Our target was a copper binding protein from Sulfolobaceae: MAKIRKLEVEVRNMCCGHCATNVSKSVKEISGVREVDVDLREGLAFISIDEKADMNRVINNIREKITDLGYMVGEIKIIGGV

We began with this antibody Fv: VH: QVQLVQSGAEVKKPGSSVKVSCKASGGSLSGVYMSWVRQAPGQGLEYLGWIYPEDDFTKYNEKFKGRVTITADKSTSTAYMELSSLRSEDTAVYYCARNESEPKDGEDPGNYWGQGTMVTVSS VL: DVVMTQSPLSLPVTLGQPASISCRSSQSLLYRRGYTLLYWFQQRPGQSPRRLIYKISNRASGVPDRFSGSGSGTDFTLKISRVEAEDVGVYYCMQEVQGYGTFGQGTKLEIK

Structure prediction before any mutation:
Amino acid sequence: MAKIRKLEVEVRNMCCGHCATNVSKSVKEISGVREVDVDLREGLAFISIDEKADMNRVINNIREKITDLGYMVGEIKIIGGV
Amino acid sequence: QVQLVQSGAEVKKPGSSVKVSCKASGGSLSGVYMSWVRQAPGQGLEYLGWIYPEDDFTKYNEKFKGRVTITADKSTSTAYMELSSLRSEDTAVYYCARNESEPKDGEDPGNYWGQGTMVTVSS
Amino acid sequence: DVVMTQSPLSLPVTLGQPASISCRSSQSLLYRRGYTLLYWFQQRPGQSPRRLIYKISNRASGVPDRFSGSGSGTDFTLKISRVEAEDVGVYYCMQEVQGYGTFGQGTKLEIK
Repeated sequence: MAKIRKLEVEVRNMCCGHCATNVSKSVKEISGVREVDVDLREGLAFISIDEKADMNRVINNIREKITDLGYMVGEIKIIGGV
Repeated sequence: QVQLVQSGAEVKKPGSSVKVSCKASGGSLSGVYMSWVRQAPGQGLEYLGWIYPEDDFTKYNEKFKGRVTITADKSTSTAYMELSSLRSEDTAVYYCARNESEPKDGEDPGNYWGQGTMVTVSS
Repeated sequence: DVVMTQSPLSLPVTLGQPASISCRSSQSLLYRRGYTLLYWFQQRPGQSPRRLIYKISNRASGVPDRFSGSGSGTDFTLKISRVEAEDVGVYYCMQEVQGYGTFGQGTKLEIK
């Protein structure tokens, strides 16, 4: 049974559905990322990663991908540690 | 079946540090979170933080940031919690808990608790 | 900071009768594809806590179906349809939107 870890990433300055699609596609390219769902209204990306992926690497790559698209990364929360 | 066995009770003086261990038997620390929660006598539960031993990533309750350090040793399947600059208010039972990473289908991840370790801080 | 407020703090109940425990969050708990992480824990006298309910309404493995959870936004409820002697203990709600757990104050359930 595959297991995942979940991240909630604040993404600022997304203006349209095309922006959300670009973020989703770029973040999905990161090794260990399984699913990406972008909520344009809330400015949040919900990201599932492989349980064995290195969290620091994934976070760094997420920042790079989103910044390279021209958006700003806000707070990043790791969900499900309890 | 996973069991969490914690180190024994401790009596400490104010200003000192305590390090409590939590050994997982019947399972590894791979793909799990190891959490620490405390309970002062007659009081409720208070969360300290967690570690993900796979990559040593930690998250601490801001109330304890700077005083608490959580570590793990995957080779011995043991997590540790160290609390420094102890005060009488730190007198509590300290619990470790093991939380499995969530299955992709969203079913119940496993949740296991240690027996607790009494730490008494007195002059 | 998120504050979790439980009521009542003390709940005497007659055996066989229903019980209801309320938990209110100071901030709305976001619910997106299972990211709303509201839990209920039980601590029987002299024992370690155990998880009863995860993700608002899902019973953990081995939890009797007389326990149910509900709620959304800021208001959550744990119900016991028919209280049994073994249900004596303290019940805590907990959330993790800050990346770690935040517990309510606890509700002590006693048989009167």

The site spanned the target's N-terminal residues, neighboring strands, the loop and helix from E51 to I59, and the tail ending at V82. Antibody residues carry H: or L: for the heavy or light chain, numbered sequentially along each; target residues have no prefix. Every structure and binding change here was computed, not measured.

## Step 1: L:E96G

In CDR-L3, L:E96 hydrogen-bonded to the backbone of G80 and G81 and lay against V82. With L:E96G, predicted affinity rose, and this became the working design. Glycine only grazed I79 and V82, and L:R33 lost its salt bridge to D37, but L:Y31 settled against K6, F46 and I79. Removing the glutamate may have let the light chain seat better.

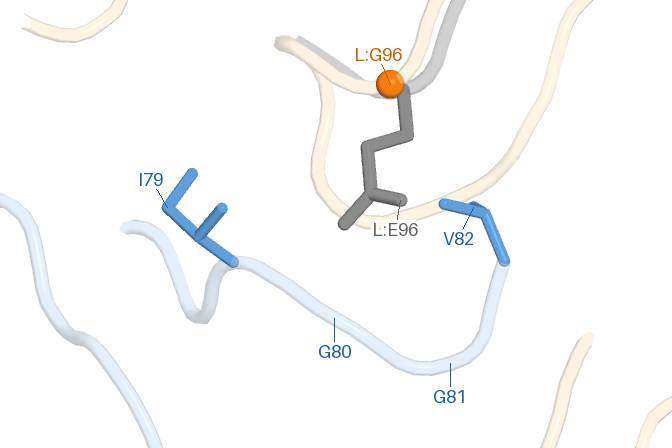
L:E96G beside I79 to V82, with the old side chain gray, the new orange and target residues blue. Throughout, dashed lines are the polar contacts of just the one model drawn; the description keeps to bonds found in a majority of the models.

## Step 2: H:D55Y + L:Y31L

H:D55, in CDR-H2, formed a salt bridge with R5 and hydrogen-bonded to the M55 backbone. L:Y31, in CDR-L1, touched K6, E8, F46 and I79 and bonded to the L7 backbone. Replacing both ranked far lower, with no reliable binding pose. Losing either the charge or the ring could have been responsible.

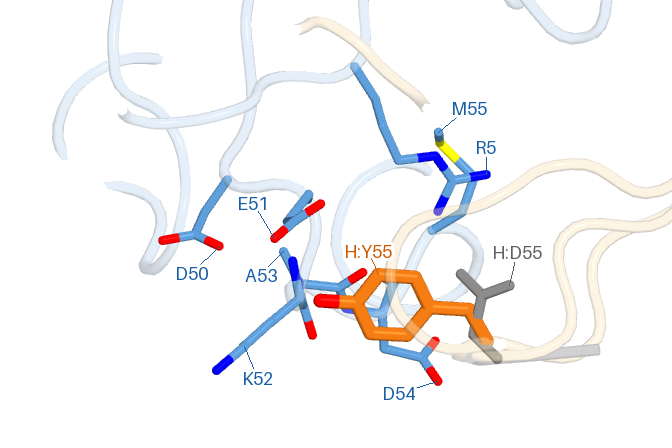
H:D55Y laid onto the earlier design's pose, near R5, D54 and M55.

## Step 3: H:K104E + L:Y31K

Here lysine replaced that same tyrosine, and the charge was reversed at H:K104, a CDR-H3 residue paired backbone to backbone with A2. Predicted affinity fell sharply. The complex could not be placed with confidence, though lysine seemed a poor substitute for a ring against F46 and I79.

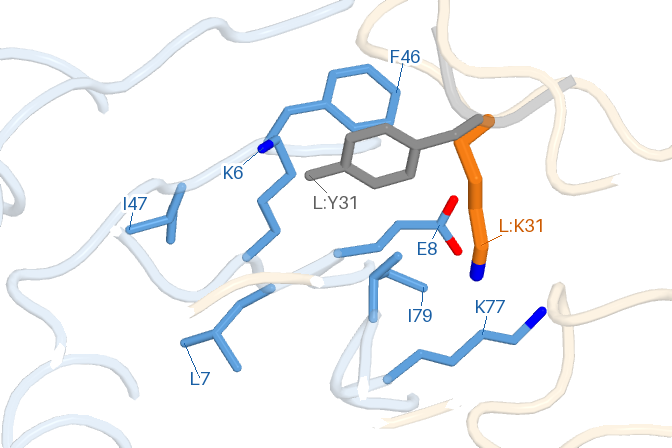
L:Y31K laid onto the earlier design's pose, near K6, F46 and I79.

## Step 4: H:Y33F + L:Y31K

In CDR-H1, H:Y33 hydrogen-bonded to R5 and rested on G80 and G81. Removing its hydroxyl alongside L:Y31K was computed to be strongly unfavorable, and the pose was uncertain. Every variant lacking L:Y31 had now dropped steeply, which suggested that it mattered, although it was never changed alone.

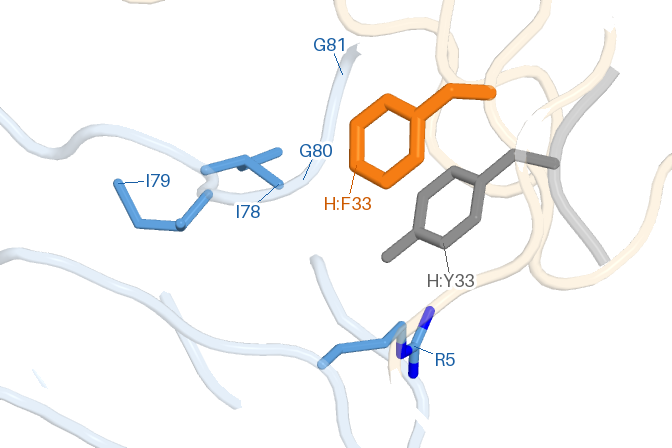
H:Y33F with R5, G80 and G81.

## Step 5: H:N99R + H:E102P

Within CDR-H3, H:N99 brushed G81 and V82, while H:E102 made a backbone hydrogen bond with I4 and a salt bridge with K6. The double substitution ranked far lower and gave no dependable pose. Proline lacks both the charge and a backbone NH, and arginine may have crowded the tail.

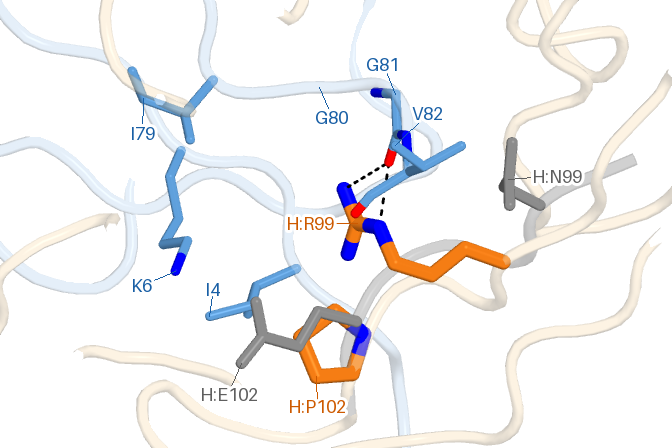
H:N99R + H:E102P with I4, K6, G81 and V82.

## Step 6: H:Y52Q

H:Y52, in CDR-H2, lay against R5 and E51 and hydrogen-bonded to the E51 backbone. With glutamine there, predicted affinity fell steeply. No trustworthy pose emerged. Glutamine can form hydrogen bonds, but probably could not reproduce tyrosine's reach and flat face.

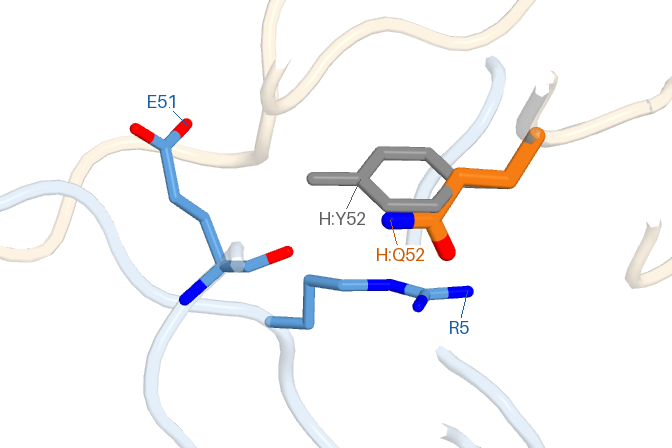
H:Y52Q laid onto the earlier design's pose, beside R5 and E51.

## Step 7: H:N99W

What about tryptophan at H:N99, which only skimmed G81 and V82? It ranked lower. The new residue packed against V82 and bonded to its backbone, and H:W50 gained a bond to G81, but H:S35 and L:R51 lost their bonds to the tail. The added bulk apparently displaced existing contacts.

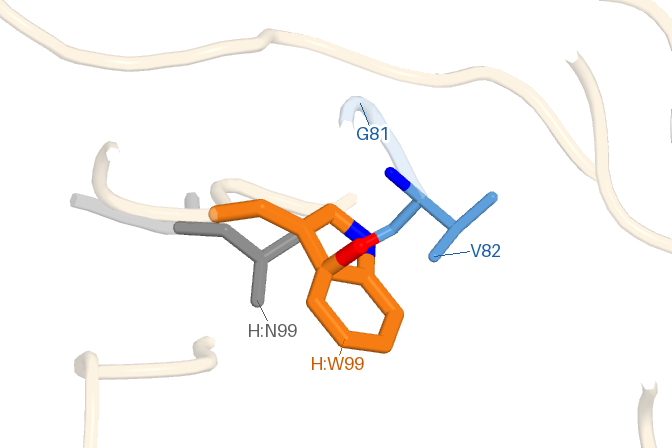
H:N99W beside G81 and V82.

## Step 8: H:N99Y

Tyrosine at the same lightly engaged position was computed to be unfavorable. It leaned on V82, while the bond from H:S35 to G81 and the salt bridge from L:R32 to D37 disappeared. Again, a large ring seemed to cost more than it added.

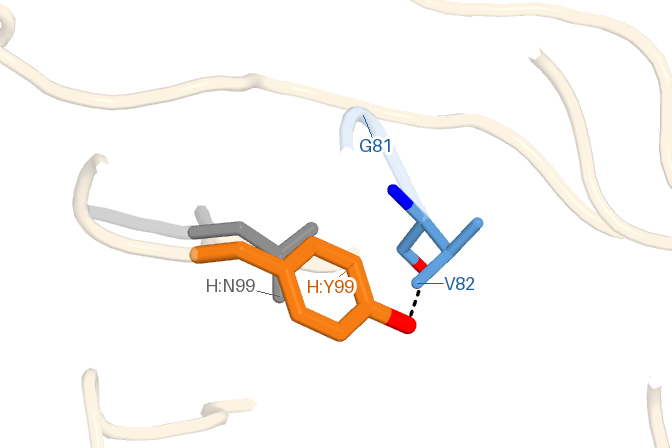
H:N99Y beside G81 and V82.

## Step 9: H:Y52F + H:S101N

This step removed the hydroxyl from H:Y52, the partner of R5 and E51, and replaced H:S101, which touched K3 from CDR-H3. The variant ranked far lower. Phenylalanine kept R5 but lost E51, asparagine hydrogen-bonded to E51, and L:R51 let go of V82. The missing hydroxyl was a plausible cause, though not an isolated one.

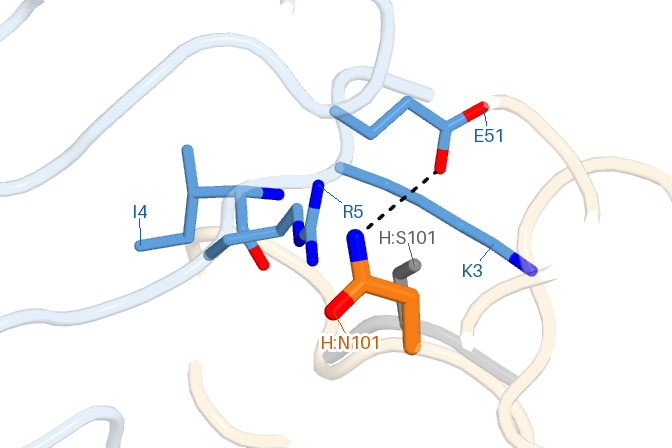
H:S101N with K3, R5 and E51.

## Step 10: H:Y52N

Next, asparagine took the place of H:Y52 against R5 and E51. Predicted affinity fell a long way, and the binding mode was unresolved. As with glutamine, a small amide probably could not fill the ring's space.

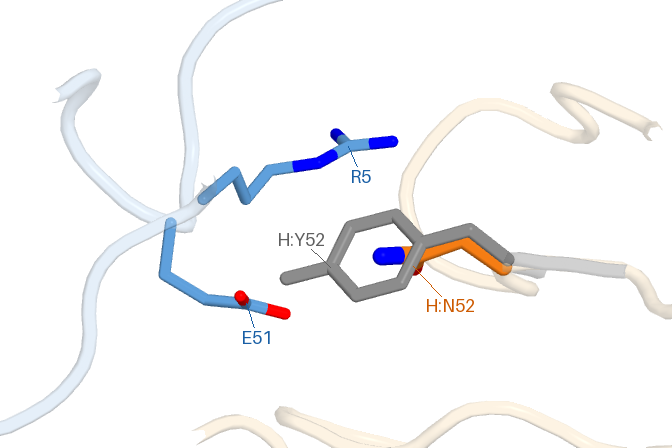
H:Y52N beside R5 and E51.

## Step 11: L:L37Y

L:L37, in CDR-L1, touched only I79. Tyrosine there ranked higher and joined the working design. It kept I79, reached G80 and hydrogen-bonded to K6, so a longer side chain with a polar tip appeared to suit this spot. Nearby, L:G96 and L:G99 gained backbone bonds with G80 and I78, and L:Y31 bonded to the I47 backbone, while H:S35 and H:Y47 released G81.

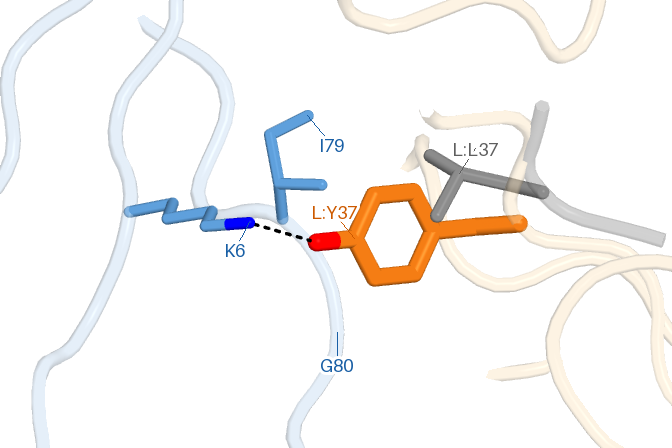
L:L37Y with K6, I79 and G80.

## Step 12: H:Y52E + L:Q27E

Glutamate replaced both H:Y52, beside R5 and E51, and L:Q27, which scarcely reached K77 from CDR-L1. The pair was computed to be highly unfavorable, leaving no credible pose. An acid might have paired with R5, but it also sacrificed the ring and may have repelled E51.

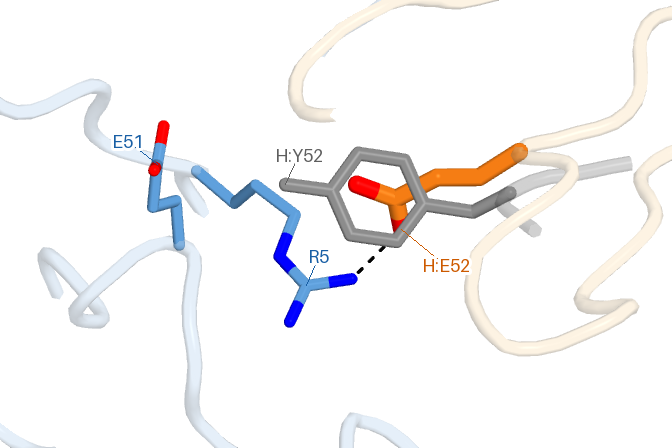
H:Y52E beside R5 and E51.

## Step 13: L:Q27S + L:Q98W

Both glutamines made only glancing contact, L:Q27 with K77 and L:Q98, in CDR-L3, with E75, K77 and I78. On replacing them, predicted affinity fell sharply. Serine made no lasting contact, and tryptophan lay against K77. The light chain lost its bonds to I47 and I78 and its salt bridge to D37, perhaps because the bulky ring shifted it.

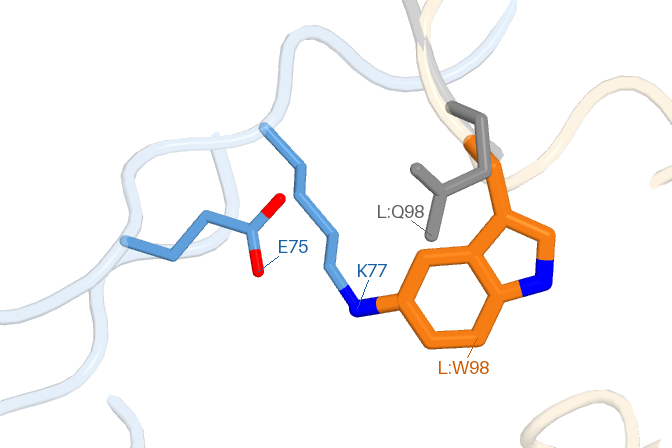
L:Q98W beside E75 and K77.

## Step 14: L:G99A

L:G99, in CDR-L3, shared a backbone hydrogen bond with I78. The alanine variant, larger by just a methyl group, ranked far lower. This position no longer held the target, suggesting that the bond needed glycine's close approach or unusual backbone angles.

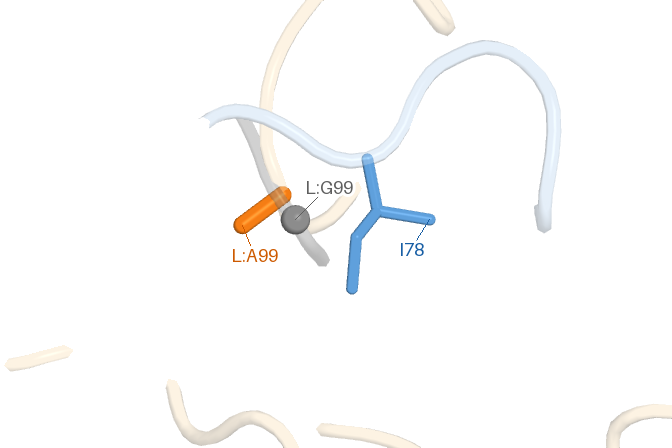
L:G99A beside I78.

## Step 15: H:P103T + L:R32K

H:P103, in CDR-H3, brushed M1, A2 and K3, while L:R32, in CDR-L1, rested on F46 and formed a salt bridge with D37. The substitutions were computed to be favorable, and both entered the working design. Lysine kept those partners, threonine stayed peripheral, and H:E102 gained packing against K6. Such small changes did not clearly explain the gain.

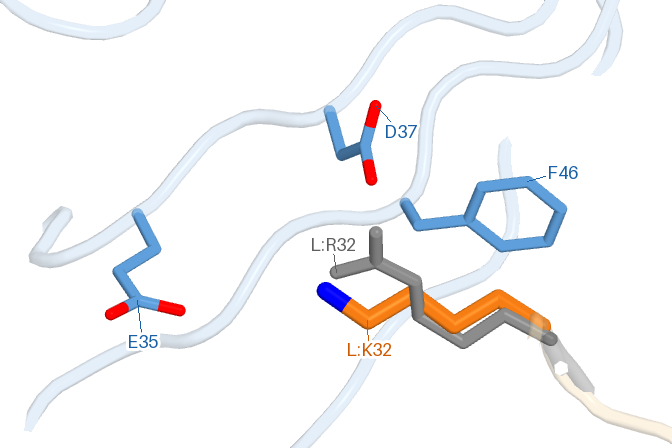
L:R32K with E35, D37 and F46.

## Step 16: H:G31L + H:K104E

H:G31, in CDR-H1, hardly met E51; H:K104 held the A2 backbone and by now formed a salt bridge with E35. Predicted affinity rose, and both substitutions were kept. Leucine packed against E51 and K52. Glutamate retained the backbone bond, nestled against M1, A2 and I4, and paired with R34. Either could have supplied the gain, and tolerance of H:K104E here cast further suspicion on L:Y31K in step 3.

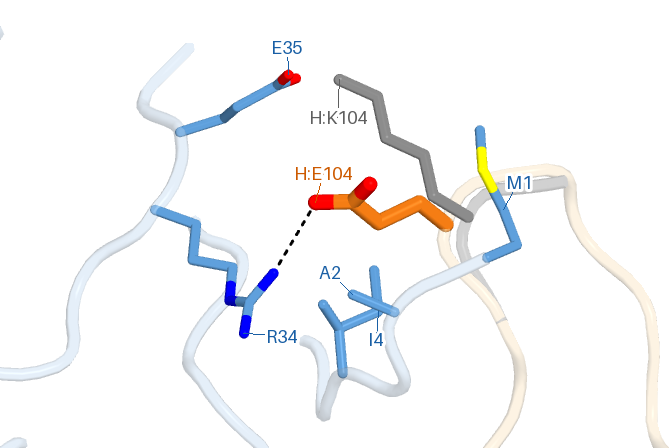
H:K104E with M1, A2, I4, R34 and E35.

## Step 17: L:Y37L + L:Q95T

L:Y37, which engaged K6, I79 and G80, went back to leucine, and threonine replaced L:Q95, a CDR-L3 residue grazing V82. This ranked far lower. Leucine kept only I79, threonine had no stable contact, and bonds from H:N99 to V82 and L:Y31 to I47 vanished, although H:S35 regained G81. The result agreed with step 11, but L:Q95T may have contributed.

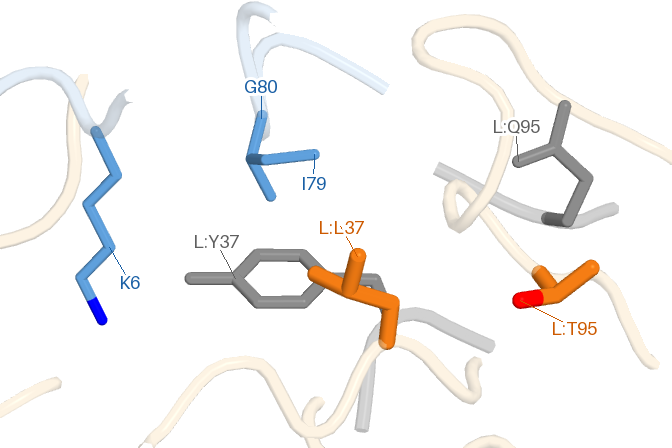
L:Y37L + L:Q95T with K6, I79 and G80.

## What the predictions favored

The best design came from step 16 and ranked far higher than the start, carrying H:G31L + H:P103T + H:K104E + L:R32K + L:L37Y + L:E96G: VH: QVQLVQSGAEVKKPGSSVKVSCKASGGSLSLVYMSWVRQAPGQGLEYLGWIYPEDDFTKYNEKFKGRVTITADKSTSTAYMELSSLRSEDTAVYYCARNESETEDGEDPGNYWGQGTMVTVSS VL: DVVMTQSPLSLPVTLGQPASISCRSSQSLLYKRGYTYLYWFQQRPGQSPRRLIYKISNRASGVPDRFSGSGSGTDFTLKISRVEAEDVGVYYCMQGVQGYGTFGQGTKLEIK

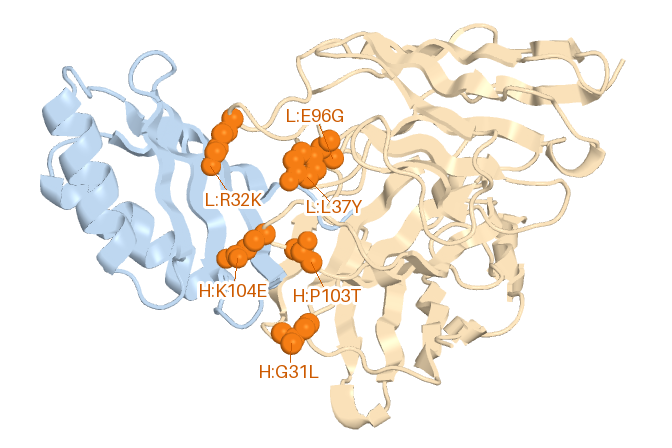
The final complex, with the target pale blue, the binder pale orange and side chains that differ from the start as orange spheres.

So what did this target want? The predictions favored tyrosines that both packed and hydrogen-bonded: H:Y52 at R5 and E51, L:Y37 at K6 and I79, and, on less direct evidence, L:Y31 across the strands. They also favored glycines, L:G96 and L:G99, where the backbone met G80 and I78.

The best model paired H:D55 with R5, H:E100 with K3, H:E102 with K6, H:E104 with R34 and L:K32 with D37, and it set hydrophobic H:L31 against E51 and K52 and H:F57 against the helix, though none of these was tested alone.

The changes to avoid, by these predictions, were replacing those tyrosines, enlarging those glycines, and adding bulk at H:N99 or possibly L:Q98, where new local contacts came with losses elsewhere.